Scientist: The target is a NusB/RsmB/TIM44 domain-containing protein from an Alphaproteobacteria bacterium.

Target sequence: MIDNIRHKSIRKKTASRIAAIQILYLHQFNDQPLFESISTYELHYKKFLLEKLDIKELDTNLLSDLLENFNKNTDAYDTIIEKNLSKDWKIGRLGKNELNILRLSIFELKFFKKFDKKTIINEYVSLFNNFCGEPDFANGFLNNVLKSE

Starting nanobody, numbered sequentially: QVQLQESGGGLVQAGESLRLSCAASGGTSSIRIMGWFRQAPGKEREFVASIGVRTGETYAMDFVKGRFTISRDNSKNTLYLQMNSLKPEDTAVYYCAARKYYGFGILEDKYDYWGQGTQVTVSS

Modelled complex:
Amino acid sequence: MIDNIRHKSIRKKTASRIAAIQILYLHQFNDQPLFESISTYELHYKKFLLEKLDIKELDTNLLSDLLENFNKNTDAYDTIIEKNLSKDWKIGRLGKNELNILRLSIFELKFFKKFDKKTIINEYVSLFNNFCGEPDFANGFLNNVLKSE
Amino acid sequence: QVQLQESGGGLVQAGESLRLSCAASGGTSSIRIMGWFRQAPGKEREFVASIGVRTGETYAMDFVKGRFTISRDNSKNTLYLQMNSLKPEDTAVYYCAARKYYGFGILEDKYDYWGQGTQVTVSS
Repeated sequence: MIDNIRHKSIRKKTASRIAAIQILYLHQFNDQPLFESISTYELHYKKFLLEKLDIKELDTNLLSDLLENFNKNTDAYDTIIEKNLSKDWKIGRLGKNELNILRLSIFELKFFKKFDKKTIINEYVSLFNNFCGEPDFANGFLNNVLKSE
Repeated sequence: QVQLQESGGGLVQAGESLRLSCAASGGTSSIRIMGWFRQAPGKEREFVASIGVRTGETYAMDFVKGRFTISRDNSKNTLYLQMNSLKPEDTAVYYCAARKYYGFGILEDKYDYWGQGTQVTVSS
């Protein structure tokens, strides 16, 4: 029972991160207010995510924290991203999902600081792989971020 | 356990102004969105305006844009609705509502806590 609860709790948190990525993509792709994209996602897409992960609901507090705080520190996130990209890369070469996943990872690692750092790195490497197909890039990037003081 | 108490309703003439207040108490740190709804006699309750408690973001329906302003005093946990240029069709019971989760304030079924309402009557 305890192990079963922890597995479901982990899936709920992963679901919230997936939902945040998908909502932010809708927001930026459609050039519409964030609140409208949240409503679109909840009405049309959330049920498929919940079914896929075999959960009744995602971690709504985590999703709220991710979305509420995303825009507050975008310049700070992007500054950190630029410092940790390889020399030949510029932030402008990243696609919307790539950029937003890295931004969310910086938020959780450097600003939010609610979960274990290794857990967050593993989560965001997996998310970057699933959305963008580049897990080694994400792993190298996030370990560079982590080694900063 | 969050408790919402509206005040400031009353009888006014068309063209006049009212300011509604909603005092929030009891575990309010979990609240992310607050909003105003209204219900005219014989009609369904409808969304008026909402504000993000932590973000300050506001949204208001077109039928009240330019006339109604939603605001909040974070230090007092008090929500306001400034209603200017009132019309007879604004006559309704106005409800304060609060929700725990970040999202679009228009969605009535997502609100967790409700006040008892305050009557606003606008005579022609």

Colleague: All structures and binding effects here are computational predictions, not experimental measurements.

Scientist: The binder's Tyr102, in CDR3, lies against target Phe35, Ile38, Ser64, Leu67 and Glu68, with a backbone hydrogen bond to Ser64. Does p.Tyr102Arg strengthen its hold?

Colleague: No, predicted binding gets weaker, and the binder has no reliable placement. Arginine could pair with Glu68, but its charged tip probably suits the greasy Phe35, Ile38 and Leu67 poorly.

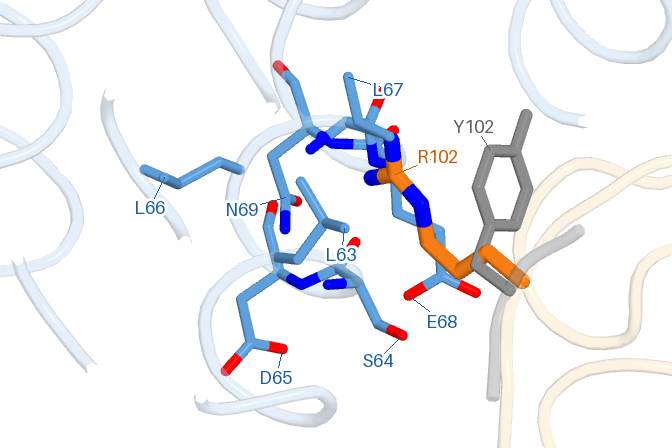
The p.Tyr102Arg candidate is laid onto the earlier pose near target Ser64, Leu67 and Glu68, with the old side chain gray, the new one orange and target residues blue. Here and below, any dashes link polar atoms that lie close in one sampled model; only those that persist from model to model count as bonds in the text.

Scientist: In CDR2, Glu57 rests on the target's Phe35. Does p.Glu57Asp retain less affinity than the baseline?

Colleague: Yes, it is predicted to retain less, and the complex becomes uncertain. Aspartate keeps the charge but is a carbon shorter, so it may offer less nonpolar surface to that ring.

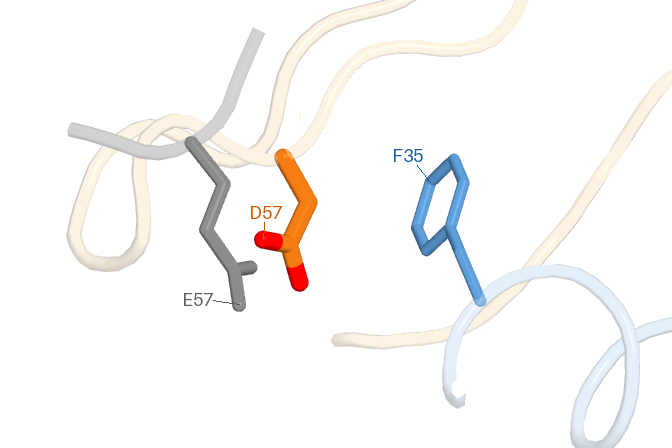
The p.Glu57Asp mutation is shown with target Phe35.

Scientist: In CDR3, Arg99 has no lasting target contact, and Gly103 only grazes target Phe35 and Ile38. Could p.Arg99Ser/p.Gly103Ser give a tighter hold?

Colleague: Yes, a tighter hold is predicted, and this becomes the baseline. Ser99 makes no steady contact either, while Ser103 meets target Leu63 and hydrogen-bonds to Ser64 through the backbone. The binder's Tyr59 gains Pro33, Phe35 and a hydrogen bond to Glu36, while its Phe104 leaves Phe35 and Ser39. The loop may be reseating, but neither mutation can be credited alone.

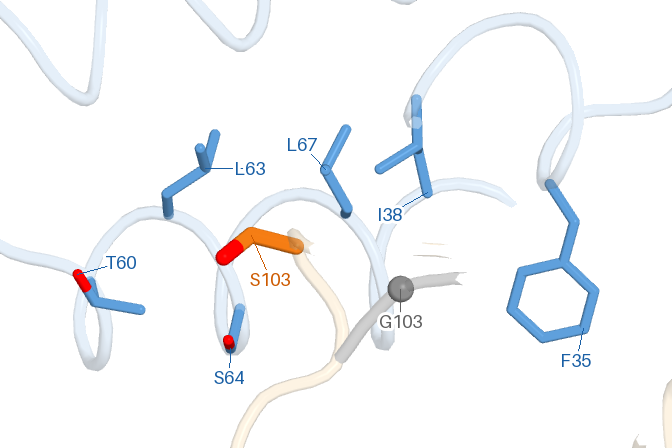
The p.Gly103Ser mutation is shown with target Phe35, Ile38, Leu63 and Ser64.

Scientist: Leu107, further along CDR3, sits against target Ser39, Glu42 and Leu43. Does p.Leu107Ser enhance binding?

Colleague: No, it sharply reduces predicted binding, leaving no dependable pose. A small polar serine probably cannot cover this stretch of helix, especially the hydrophobic Leu43.

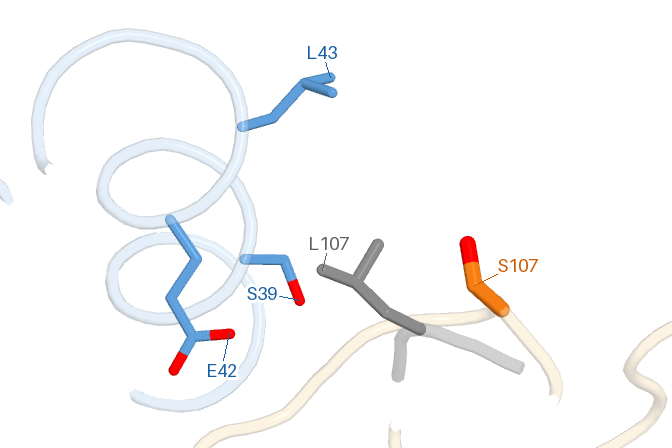
The p.Leu107Ser mutation is shown with target Ser39, Glu42 and Leu43.

Scientist: Its neighbour Ile106 makes a backbone hydrogen bond to target Ser39. Does p.Ile106Phe strengthen the grip?

Colleague: Yes, it strengthens modelled binding and is carried forward. Phe106 keeps that bond and adds packing against target Phe35, Ser39 and Leu43, and the binder's Ser50 reaches Phe35. The larger ring likely covers enough hydrophobic surface to outweigh two losses, Tyr59's hydrogen bond to target Glu36 and Lys110's contact with target Glu42.

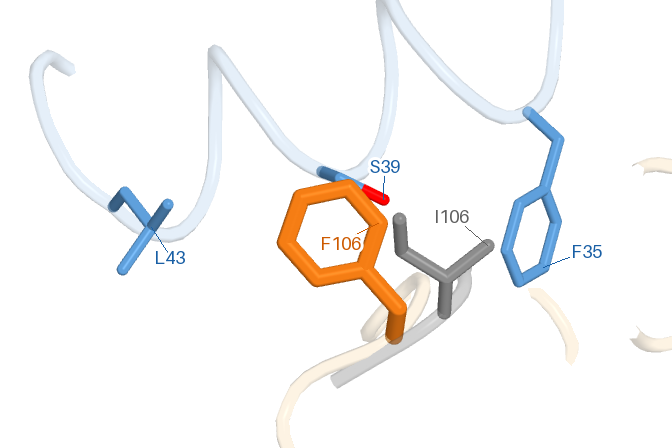
The p.Ile106Phe mutation is shown with target Phe35, Ser39 and Leu43.

Scientist: Leu107 now touches target Glu42 and Leu43. Does p.Leu107Ile retain less affinity than the baseline?

Colleague: No, it is predicted to hold more, so Ile107 stays. It touches the same residues, and the binder's Tyr59 recovers its hydrogen bond to Glu36. Isoleucine keeps the hydrophobic bulk that serine lacks, and its earlier branching may fit better, though the local contacts don't explain the gain.

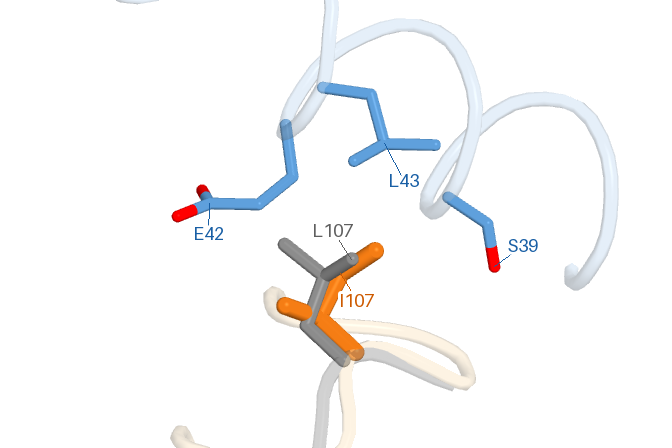
The p.Leu107Ile mutation is shown with target Ser39, Glu42 and Leu43.

Scientist: The binder's Glu57 now just brushes target Asn71, and Tyr111 in CDR3 brushes target Phe35. Could p.Glu57Ile/p.Tyr111Asp tighten the hold?

Colleague: No, the predicted hold is far looser, with no trustworthy arrangement of the complex. Such faint contacts don't account for that. Tyr111 might support the loop, or aspartate might be unwelcome on this acidic face, but the two mutations can't be separated.

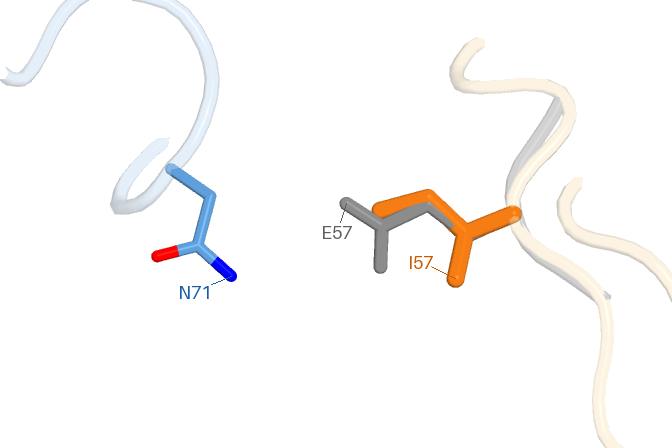
The p.Glu57Ile mutation is shown near target Asn71, with the candidate laid onto the earlier pose.

Scientist: Tyr101 in CDR3 leans on target Thr60. Does p.Tyr101Phe enhance binding?

Colleague: No, computed binding is essentially unaltered, and the baseline keeps tyrosine. Phe101 touches target Thr60 and Asn61, which suggests that the ring does the work and the hydroxyl is dispensable.

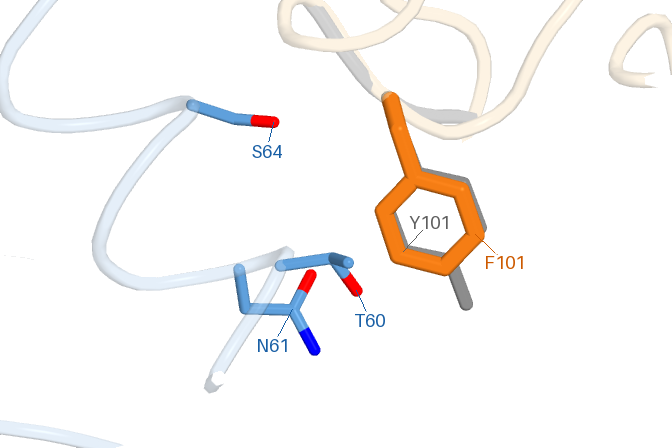
The p.Tyr101Phe mutation is shown with target Thr60, Asn61 and Ser64.

Scientist: Asp109, also in CDR3, has no persistent contact with the target. Does p.Asp109Glu strengthen binding?

Colleague: No, predicted binding stays roughly where it was, and the mutation isn't kept. Glu109 makes no steady contact either, so the extra length at the same charge presumably changes little.

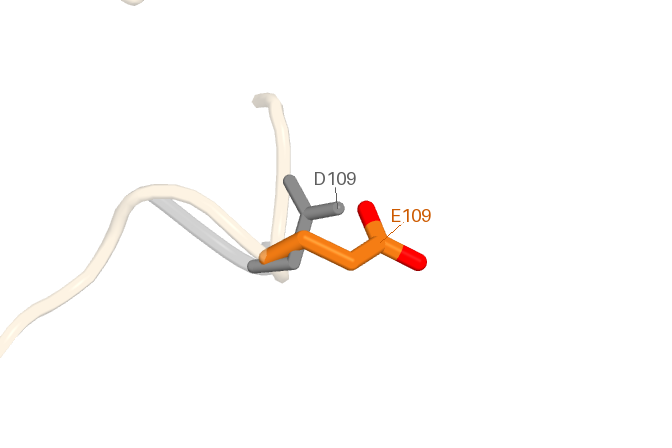
The p.Asp109Glu mutation is shown, with no target residue close enough to draw.

Scientist: Phe104 in CDR3 now lies against target Glu42 and Thr60. Does p.Phe104Leu retain less affinity than the baseline?

Colleague: Yes, much less is predicted. Leu104 only skims target Ile38, Ser39 and Glu42 and loses Thr60, while the binder's Arg32 loses packing with Glu68. Gains elsewhere, including a salt bridge from Lys110 to target Glu42, don't compensate. A flat ring may fit here in a way that branched leucine cannot.

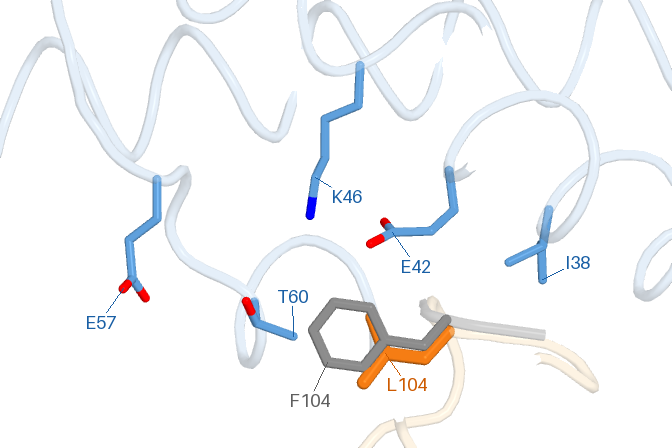
The p.Phe104Leu mutation is shown with target Ile38, Glu42, Lys46 and Thr60.

Scientist: Arg32 in CDR1 contacts target Ser64 and Glu68 and forms salt bridges with Asp65 and Glu68. Could p.Arg32Glu give a tighter hold?

Colleague: No, a much looser one is predicted, and the binder's position is unresolved. Reversing the charge likely turns attraction to that acidic pair into repulsion.

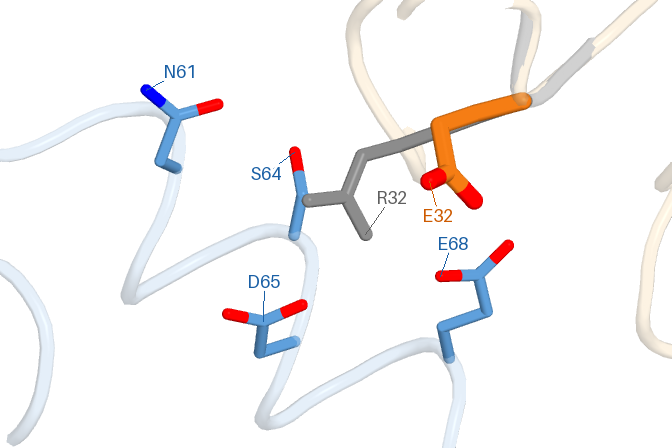
The p.Arg32Glu candidate is laid onto the earlier pose near target Ser64, Asp65 and Glu68.

Scientist: Back at Tyr101, against target Thr60, does p.Tyr101Pro enhance binding?

Colleague: No, it greatly reduces predicted binding, and no convincing pose emerges. Proline removes the aromatic ring that phenylalanine preserves. It also constrains the backbone, which could displace the adjacent Tyr102.

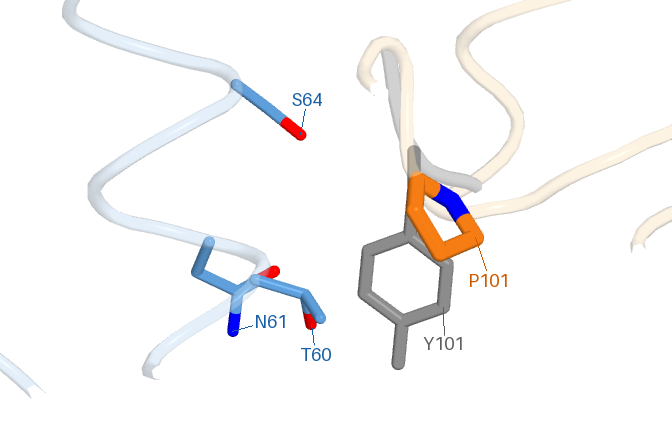
The p.Tyr101Pro mutation is shown with target Thr60, Asn61 and Ser64.

Scientist: Tyr102 currently touches target Ile38, Ser64, Leu67 and Glu68, with its backbone bond to Ser64. Does p.Tyr102Ser strengthen the hold?

Colleague: No, modelled binding gets far weaker, and the binder cannot be placed with confidence. Serine retains a hydroxyl but probably leaves the space between the two target helices unfilled.

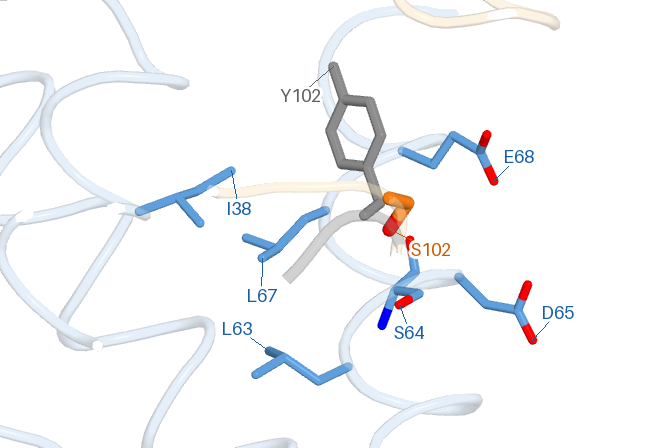
The p.Tyr102Ser candidate is laid onto the earlier pose near target Ile38, Ser64, Leu67 and Glu68.

Scientist: Take Phe104 again, beside target Glu42 and Thr60. Does p.Phe104His retain less affinity than the baseline?

Colleague: No, it is expected to hold more, and it becomes the baseline. His104 keeps Thr60 but not Glu42. The binder's Ile33 gains target Phe35, Arg54 a salt bridge to Asp65, and Tyr101 a contact with Asn61, although Phe47 leaves Phe35 and Arg32 loses packing with Glu68. Histidine keeps the flat ring that leucine lacks, and its polarity may suit these polar surroundings.

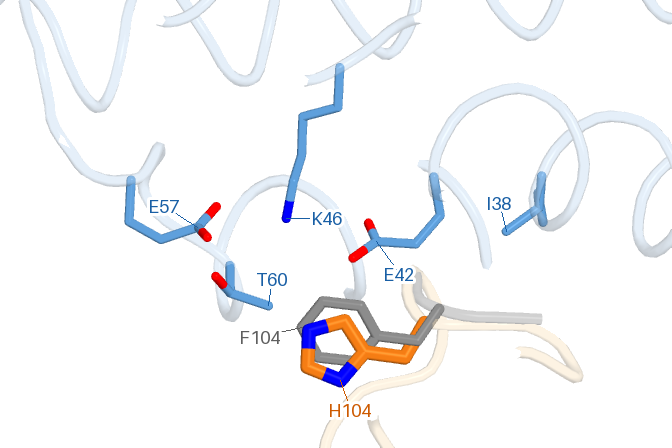
The p.Phe104His mutation is shown with target Ile38, Glu42, Lys46 and Thr60.

Scientist: In this baseline, Tyr102 touches target Phe35 as well as Ile38, Ser64, Leu67 and Glu68. Could p.Tyr102Met tighten the hold?

Colleague: No, the computed hold is far looser. Met102 keeps Ser64, including the backbone bond, and Glu68, but loses Phe35, Ile38 and Leu67. The binder's Ser50, Tyr59 and Ser103 also shed contacts, while Glu57 and His104 gain some. Taken with arginine and serine, this suggests the site needs a broad aromatic ring, and hydrophobicity alone is insufficient.

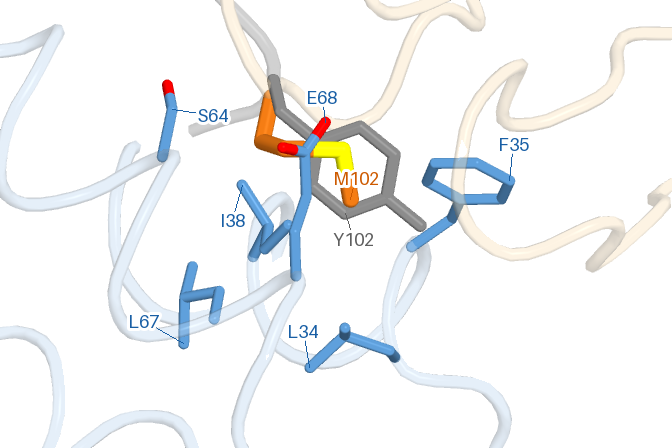
The p.Tyr102Met mutation is shown with target Phe35, Ile38, Ser64, Leu67 and Glu68.

Scientist: Arg32 still forms its salt bridges to target Asp65 and Glu68. Does p.Arg32Ser enhance binding?

Colleague: No, it reduces predicted binding. Ser32 scarcely reaches Glu68, and the binder's Arg54 loses its bridge to Asp65. Tyr102 and Lys110 also lose contacts, though Ser103 gains one with target Ser64. The setback is milder than with glutamate, as expected if serine removes attraction without adding repulsion.

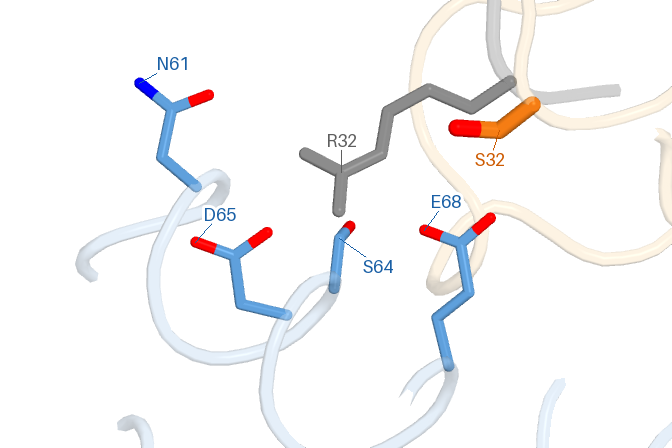
The p.Arg32Ser mutation is shown with target Ser64, Asp65 and Glu68.

Scientist: Next to it in CDR1, Ile33 touches target Phe35. Does p.Ile33Tyr strengthen binding?

Colleague: No, predicted binding gets much weaker, with no settled pose. Several binder side chains already surround Phe35, so there may be no room for a tyrosine.

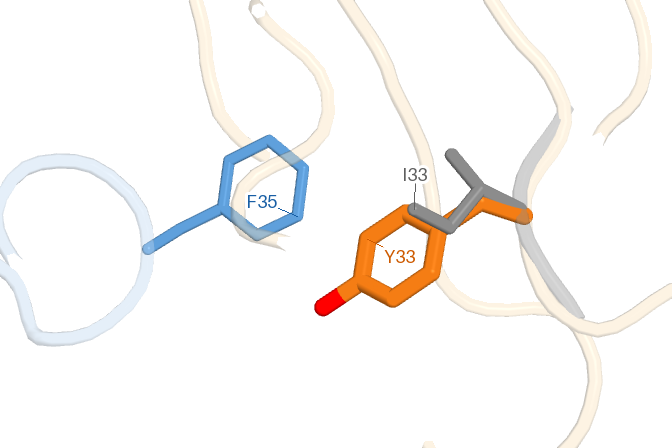
The p.Ile33Tyr candidate is laid onto the earlier pose near target Phe35.

Scientist: Tyr59 in CDR2 covers target Pro33, Phe35 and Glu36 and hydrogen-bonds to Glu36. Does p.Tyr59Trp retain less affinity than the baseline?

Colleague: Yes, far less in the prediction. Trp59 keeps only Phe35, and the binder's Tyr101, Tyr102 and Lys110 lose target Asn61, Phe35 and Glu42, respectively. Tryptophan lacks the hydroxyl that probably engages Glu36, and its bulk may shift the whole interface.

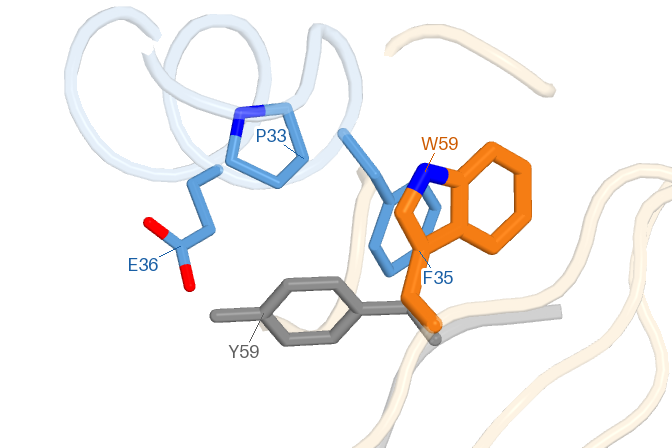
The p.Tyr59Trp mutation is shown with target Pro33, Phe35 and Glu36.

Scientist: Which design comes out best overall?

Colleague: The one carrying p.Arg99Ser/p.Gly103Ser/p.Phe104His/p.Ile106Phe/p.Leu107Ile, all in CDR3. It is predicted to bind far better than the starting nanobody, and its modelled interface is confident.

Its sequence: QVQLQESGGGLVQAGESLRLSCAASGGTSSIRIMGWFRQAPGKEREFVASIGVRTGETYAMDFVKGRFTISRDNSKNTLYLQMNSLKPEDTAVYYCAASKYYSHGFIEDKYDYWGQGTQVTVSS

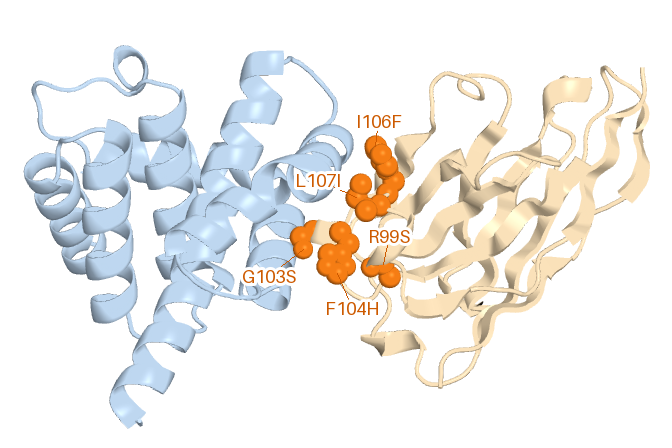
The whole final complex is shown with the target pale blue, the binder pale orange and the side chains that differ from the start as orange spheres.

Scientist: So what does this target want from a binder?

Colleague: The predictions favor close hydrophobic packing beside complementary charge. The binder's Tyr102 supplies an aromatic ring among target Phe35, Ile38 and Leu67. Phe35 is also enclosed by the binder's compact Ile33 and Ser50, its Phe106, and its Tyr59, which hydrogen-bonds to target Glu36. Binder position 107 favors a branched hydrophobe against target Leu43, with isoleucine ahead of leucine.

The target's Asp65 and Glu68 call for positive charge, supplied by Arg32 and Arg54, while Lys110 pairs with target Glu42, albeit near the like-charged Lys46. Beside target Thr60, flat rings are favored: tyrosine or phenylalanine at binder position 101, and histidine at 104. Ser103 hydrogen-bonds to target Ser64, though its benefit is only seen together with Ser99.

The predictions argue against losing the ring at binder positions 102 or 104, proline at 101, serine at 107, removing or reversing the charge at 32, shortening Glu57, and larger side chains at 33 or 59.